Student: A leucine sits in the middle of the site on our target, the ethyl tert-butyl ether degradation protein EthD.

The target sequence is MYRLTVLYPPPVDPDHFRTYYEEKHLPLARRLPNLRAMTYSLAVTGLARESPYFAIWAADFESAEVMQEALDSAVGRQLTADVPNYATGGALILHYPLHND

The starting minibinder, 70 residues long, is SEEEEKEALELAKEILREYIEKGYFEDLPAPEDDTVSILVERKKNGNKYKVVFRYNVKEKKAELESVERL

Here is the predicted structure of the unmutated complex.
Amino acid sequence: MYRLTVLYPPPVDPDHFRTYYEEKHLPLARRLPNLRAMTYSLAVTGLARESPYFAIWAADFESAEVMQEALDSAVGRQLTADVPNYATGGALILHYPLHND
Amino acid sequence: SEEEEKEALELAKEILREYIEKGYFEDLPAPEDDTVSILVERKKNGNKYKVVFRYNVKEKKAELESVERL
């Protein structure tokens, strides 16, 4: 399994973020090709300190190649272009393999 | 243009400094190739840019990947 993760620093308007994200962005995200799992939280808290992130999103794919194909698809490109409509604090995008131990 | 590239580079440096000061790179899972992509839209000198850059969390170096004036 291969995971794509997006971390969102605090936006200027959290209420707009929540509304737009859940009503517009996430329905588009669910259409990513070959998506194996998708999770998110708008209630990210820290353990030892306050979380620097307002929200987290993660999507699992069979492999890094499958993830890249999804991002290069029409849906994937639309999803990336949509981020500035709600994420005024920006987005950190990272990916990594998952190991079962 | 060259002016837009220079302005976008300065903007990316400002964003990177902010992200480091706020600790946005400190609690990340171990990314492949130690690289995180940042997508952010910001204004500079009355111009609006969508900026994408990559940051290597071990080398602490950034590379501008793209800029699009909006």

How do they meet?

Tutor: All structures and outcomes here are computed, not measured. That leucine, target L92, touches binder Y19, F25, V36 and I38. Binder S37 and L39 pair through their backbones with target I93 and A91, while a binder loop runs from target P9 across to H95.

Student: What does the first step, P29G/E41Y in the binder, do?

Tutor: It gives a far poorer predicted binder. Originally, P29 rests on target L94 and Y96, and E41 on target P84; the variant has no reliable placement. Glycine may loosen the loop, but the replacements are not separated.

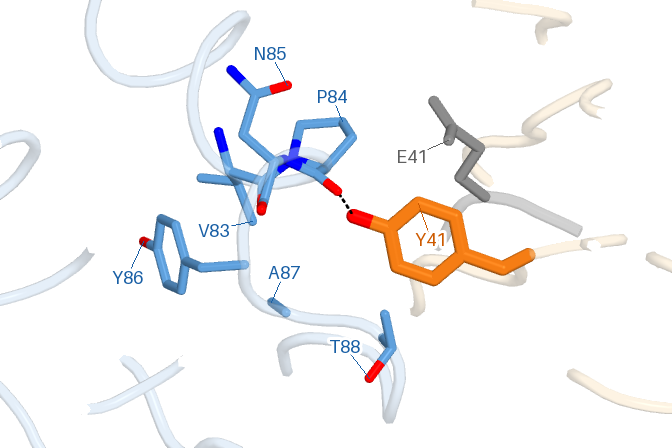
E41Y near target V83 and P84, with the old side chain gray, the new orange and target residues blue. In every panel, a dashed line is a polar contact in that particular model; the text goes by what most predictions agree on, which may be fewer bonds.

Student: And P29R/S37E?

Tutor: Also a far poorer predicted binder, with no dependable pose. The proline ring that lay against target L94 is again removed, and a charge enters the strand opposite target I93. Either could be responsible.

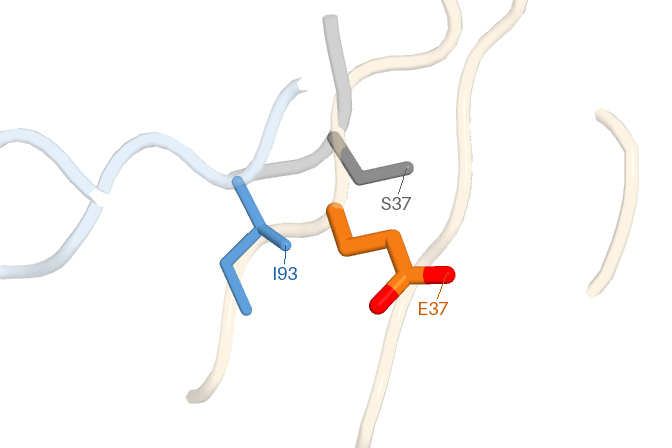
S37E beside target I93.

Student: What about F25L/E26D?

Tutor: This is a better predicted binder and becomes the parent sequence. In the loop, F25 leans on target L92 and E26 forms a salt bridge with target R49, whereas their smaller successors only graze those partners. Binder P29 also loses target Y96. These losses do not explain the gain.

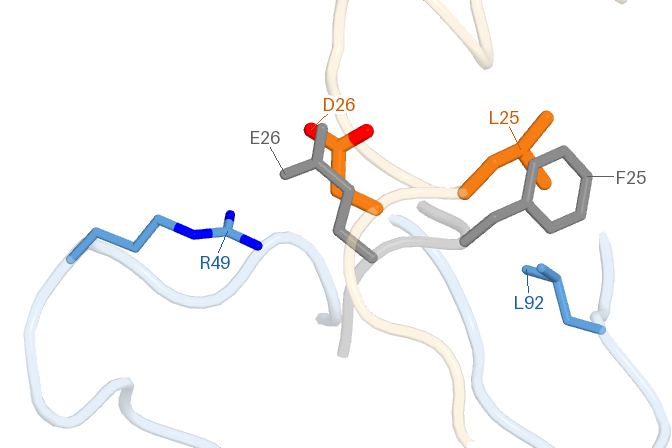
F25L/E26D with target R49 and L92.

Student: From that parent, how does L25E/L28Y fare?

Tutor: It is a much poorer predicted binder. In the parent, L28 sits against target L92 and L25 brushes it; the variant cannot be placed confidently. A charge and a bulky ring may both fit badly around that hydrophobic side chain.

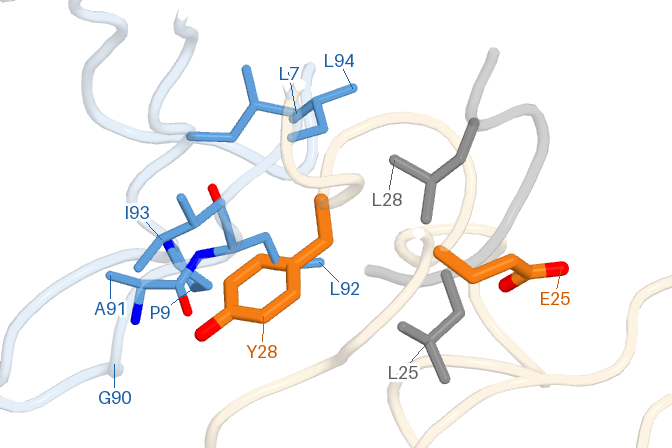
L25E/L28Y laid onto the parent's pose, near target L92 and L94.

Student: And V36K/S37T, in the strand?

Tutor: Again a far poorer predicted binder, its pose uncertain. V36 normally covers target L92, where lysine would plausibly bury a charge. Threonine also adds a branch at the position paired with target I93.

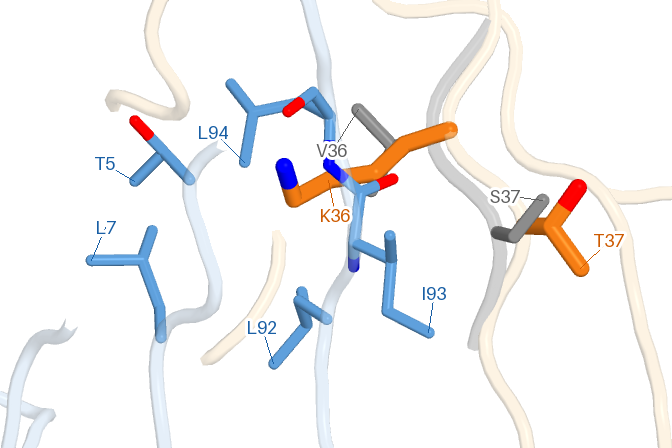
V36K/S37T overlaid on the parent's pose, beside target L92 and I93.

Student: What comes of L28V/E41Y?

Tutor: A comparable predicted binder, so the parent sequence stays. V28 still touches target L92. Y41 keeps target P84, adds V83 and hydrogen-bonds to the T80 backbone. Elsewhere, new packing appears, but binder E32 loses its backbone bond to target H95, so gains and losses may cancel. Tolerance of Y41 here casts suspicion on P29G in the first step.

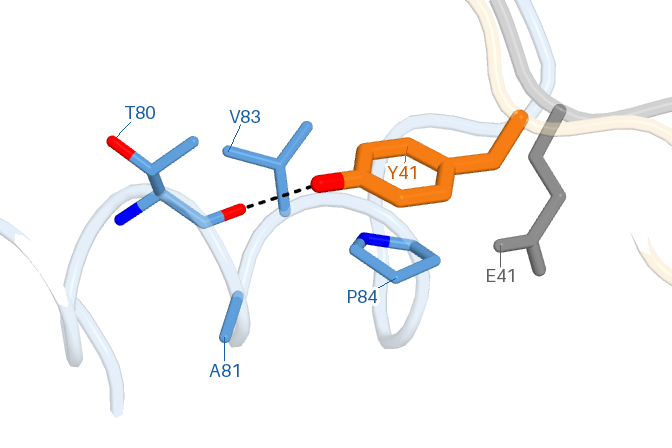
E41Y with target T80, V83 and P84.

Student: How about I38S/L39F?

Tutor: That pair makes a far poorer predicted binder. F39 keeps the backbone bond to target A91 and reaches V83 and P84. However, S38 hardly meets target L92, which isoleucine covered, and binder Y19 loses target P9. The lost hydrophobic packing probably outweighs the new.

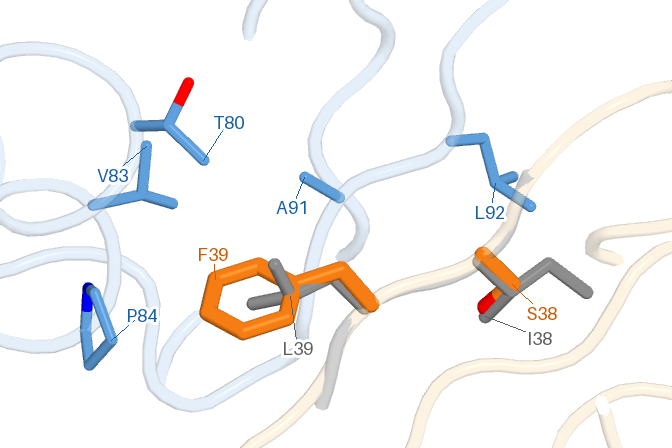
I38S/L39F with target V83, P84, A91 and L92.

Student: And Y24Q/L39V?

Tutor: The result is a much poorer predicted binder. The Y24 ring lies against target P9, P10 and P52; glutamine retains only P9, plus the backbone hydrogen bond to target Y53. V39 still pairs with target A91. Aromatic rings stack well on prolines, so losing the ring is the likelier cause.

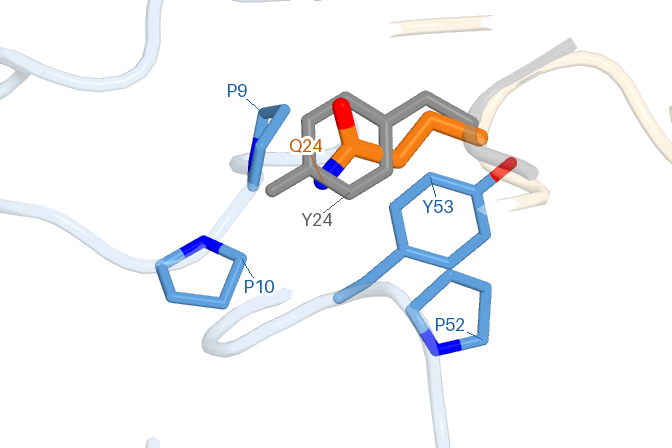
Y24Q among target P9, P10, P52 and Y53.

Student: What does L39M/E41R give?

Tutor: A far poorer predicted binder, without a trustworthy pose. In the parent, L39 pairs with target A91 and E41 lies on target P84. This step alone cannot distinguish the methionine's effect from the charge reversal's.

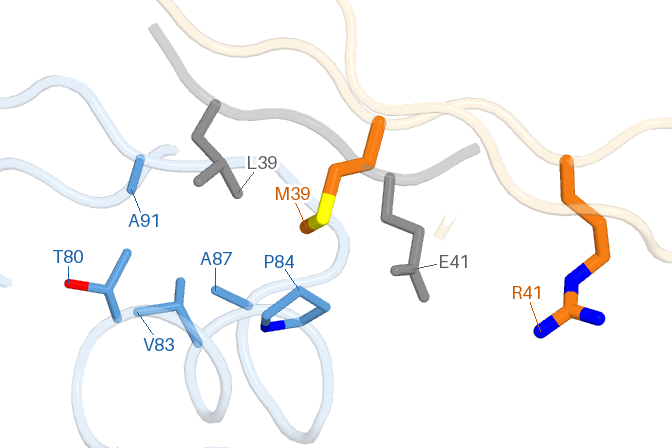
L39M/E41R superimposed on the parent's pose, near target V83, P84 and A91.

Student: And G23M/P31Y, in the loop?

Tutor: This too is a far poorer predicted binder, and its placement is unresolved. G23 only skims target R49 and P52, while P31 rests on target L94. Glycine and proline both shape backbones, so replacing them may distort the loop.

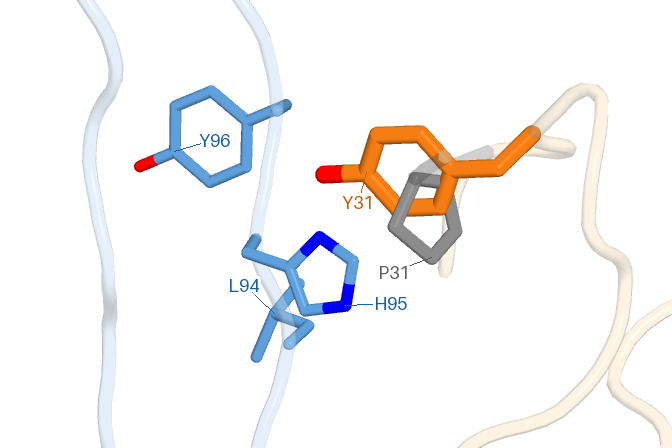
P31Y laid onto the parent's pose, by target L94, H95 and Y96.

Student: What happens with A8G/E32S?

Tutor: It yields a better predicted binder, and both replacements carry forward. S32 keeps glutamate's backbone pairing with target H95 and adds hydrogen bonds to that backbone and to target Y2. A short hydroxyl side chain seems well suited there. Binder position 8, in the helix, has no steady target contact either way, though it could contribute indirectly.

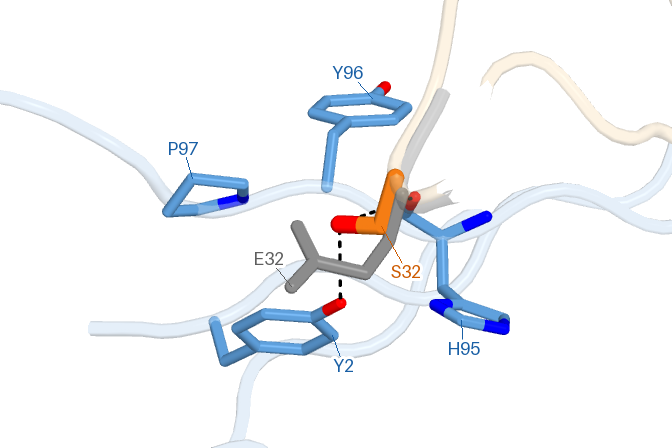
E32S with target Y2 and H95.

Student: Then S32T/L39M?

Tutor: A better predicted binder again, and the new parent sequence. T32 preserves serine's hydrogen bonds and, with its extra methyl group, also packs against target H95. M39 keeps the bond to target A91 and extends to T80 and V83 on the target helix. Either may help, and R41 now looks the likelier culprit in L39M/E41R.

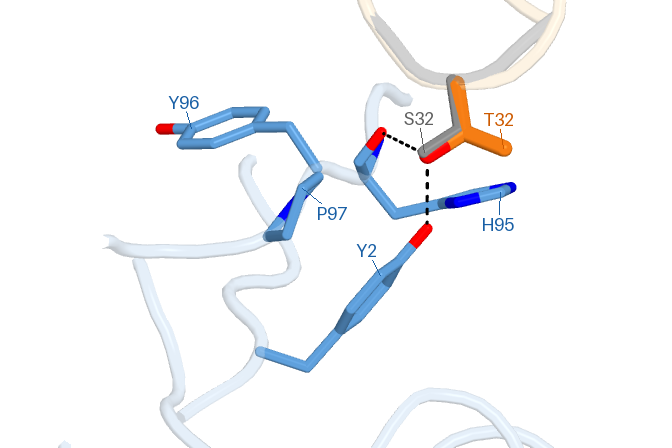
S32T with target Y2 and H95.

Student: How does T35I/V40M do?

Tutor: It is a poorer predicted binder. Binder position 35 still just brushes target I93, and position 40 still lies on target G90, so the contacts leave the decline unexplained.

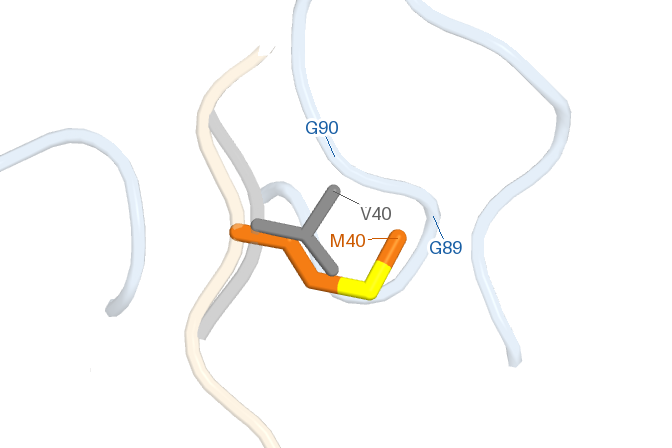
V40M beside target G89 and G90.

Student: And L28V/S37T?

Tutor: Together they make a far poorer predicted binder. V28 has only a glancing contact with target L92, where leucine packed. T37 still pairs with target I93, but binder T32 loses its bonds and packing with target H95. Since L28V was tolerated earlier and S37T accompanies large drops both times, threonine is suspect, though never isolated.

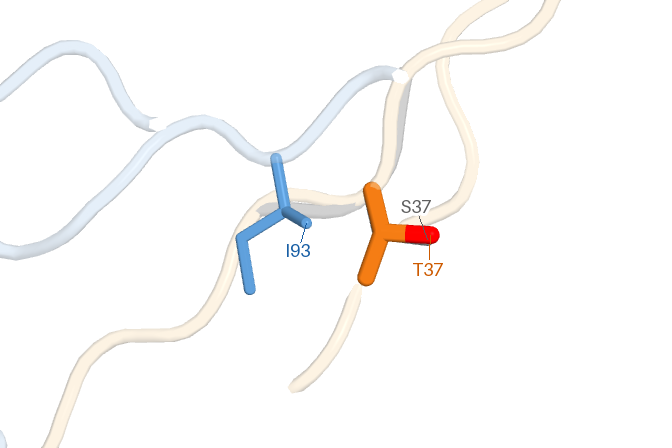
S37T next to target I93.

Student: What about Y19M/I38F?

Tutor: That variant is a much poorer predicted binder, with no settled pose. From the binder helix, Y19 touches target P9 and L92 and hydrogen-bonds to the G89 backbone. Methionine lacks its ring and hydroxyl, and phenylalanine may crowd the place where I38 meets target L92.

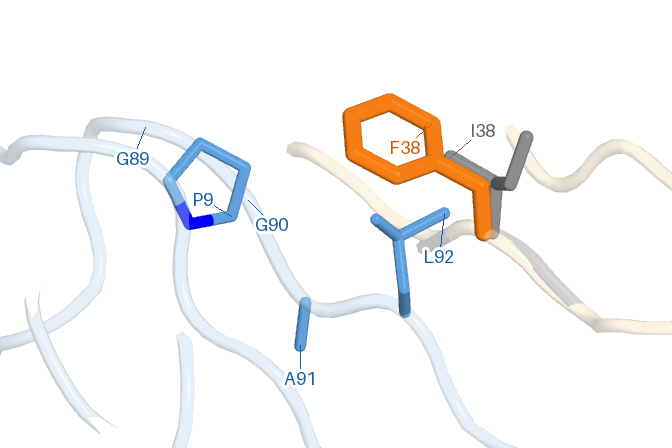
I38F near target P9, G90 and L92.

Student: And L28R/E41L?

Tutor: A far poorer predicted binder, again not reliably placed. Arginine brings charge to where L28 covers target L92, which seems costly, although exchanging glutamate for leucine over target P84 may matter too.

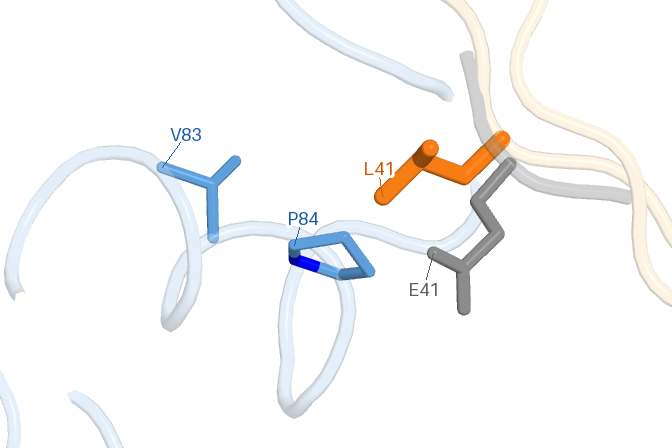
E41L overlaid on the parent's pose, by target V83 and P84.

Student: What does Y24M/I38N do?

Tutor: It produces a far poorer predicted binder whose pose is undetermined. It removes the ring from the target's proline cluster and puts a polar group beside target L92, echoing the earlier Y24Q and I38S replacements.

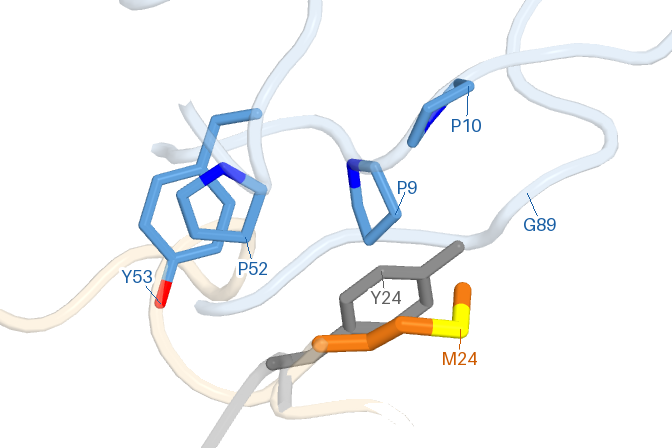
Y24M laid onto the parent's pose, among target P9, P10, P52 and Y53.

Student: Which design is best overall?

Tutor: The one carrying A8G/F25L/E26D/E32T/L39M, a far better predicted binder than the start, with a confidently modelled interface.

Its sequence is SEEEEKEGLELAKEILREYIEKGYLDDLPAPTDDTVSIMVERKKNGNKYKVVFRYNVKEKKAELESVERL

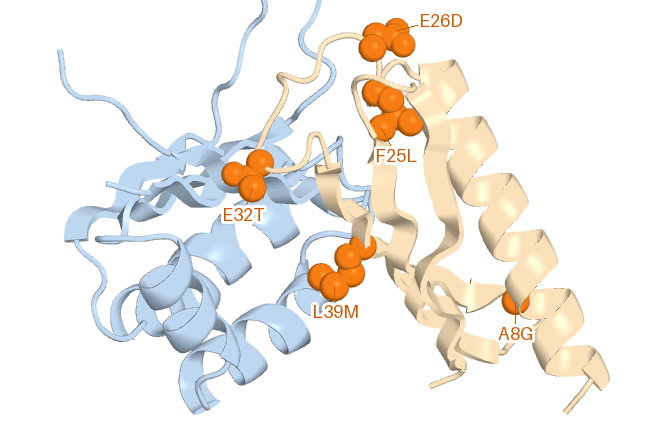
The final complex, with the target pale blue, the binder pale orange and side chains that differ from the start as orange spheres.

Student: So what does EthD want from a binder?

Tutor: The predictions favor a strand paired with target I93 and A91 through binder S37 and M39, with the methionine reaching the target helix. They favor hydrophobic cover for target L92 from binder Y19, L28, V36 and I38, and the Y24 ring against the target's prolines. In the loop, the best design has P29 and P31 on target L94, D27 in a salt bridge with target R49, and a small hydroxyl residue at 32 bonding to target Y2 and H95.

Because replacements come in pairs, individual preferences remain inferences. Still, the predictions argue against charged or small polar side chains around target L92, against replacing binder S37, and against giving up the binder's interface tyrosines or loop prolines.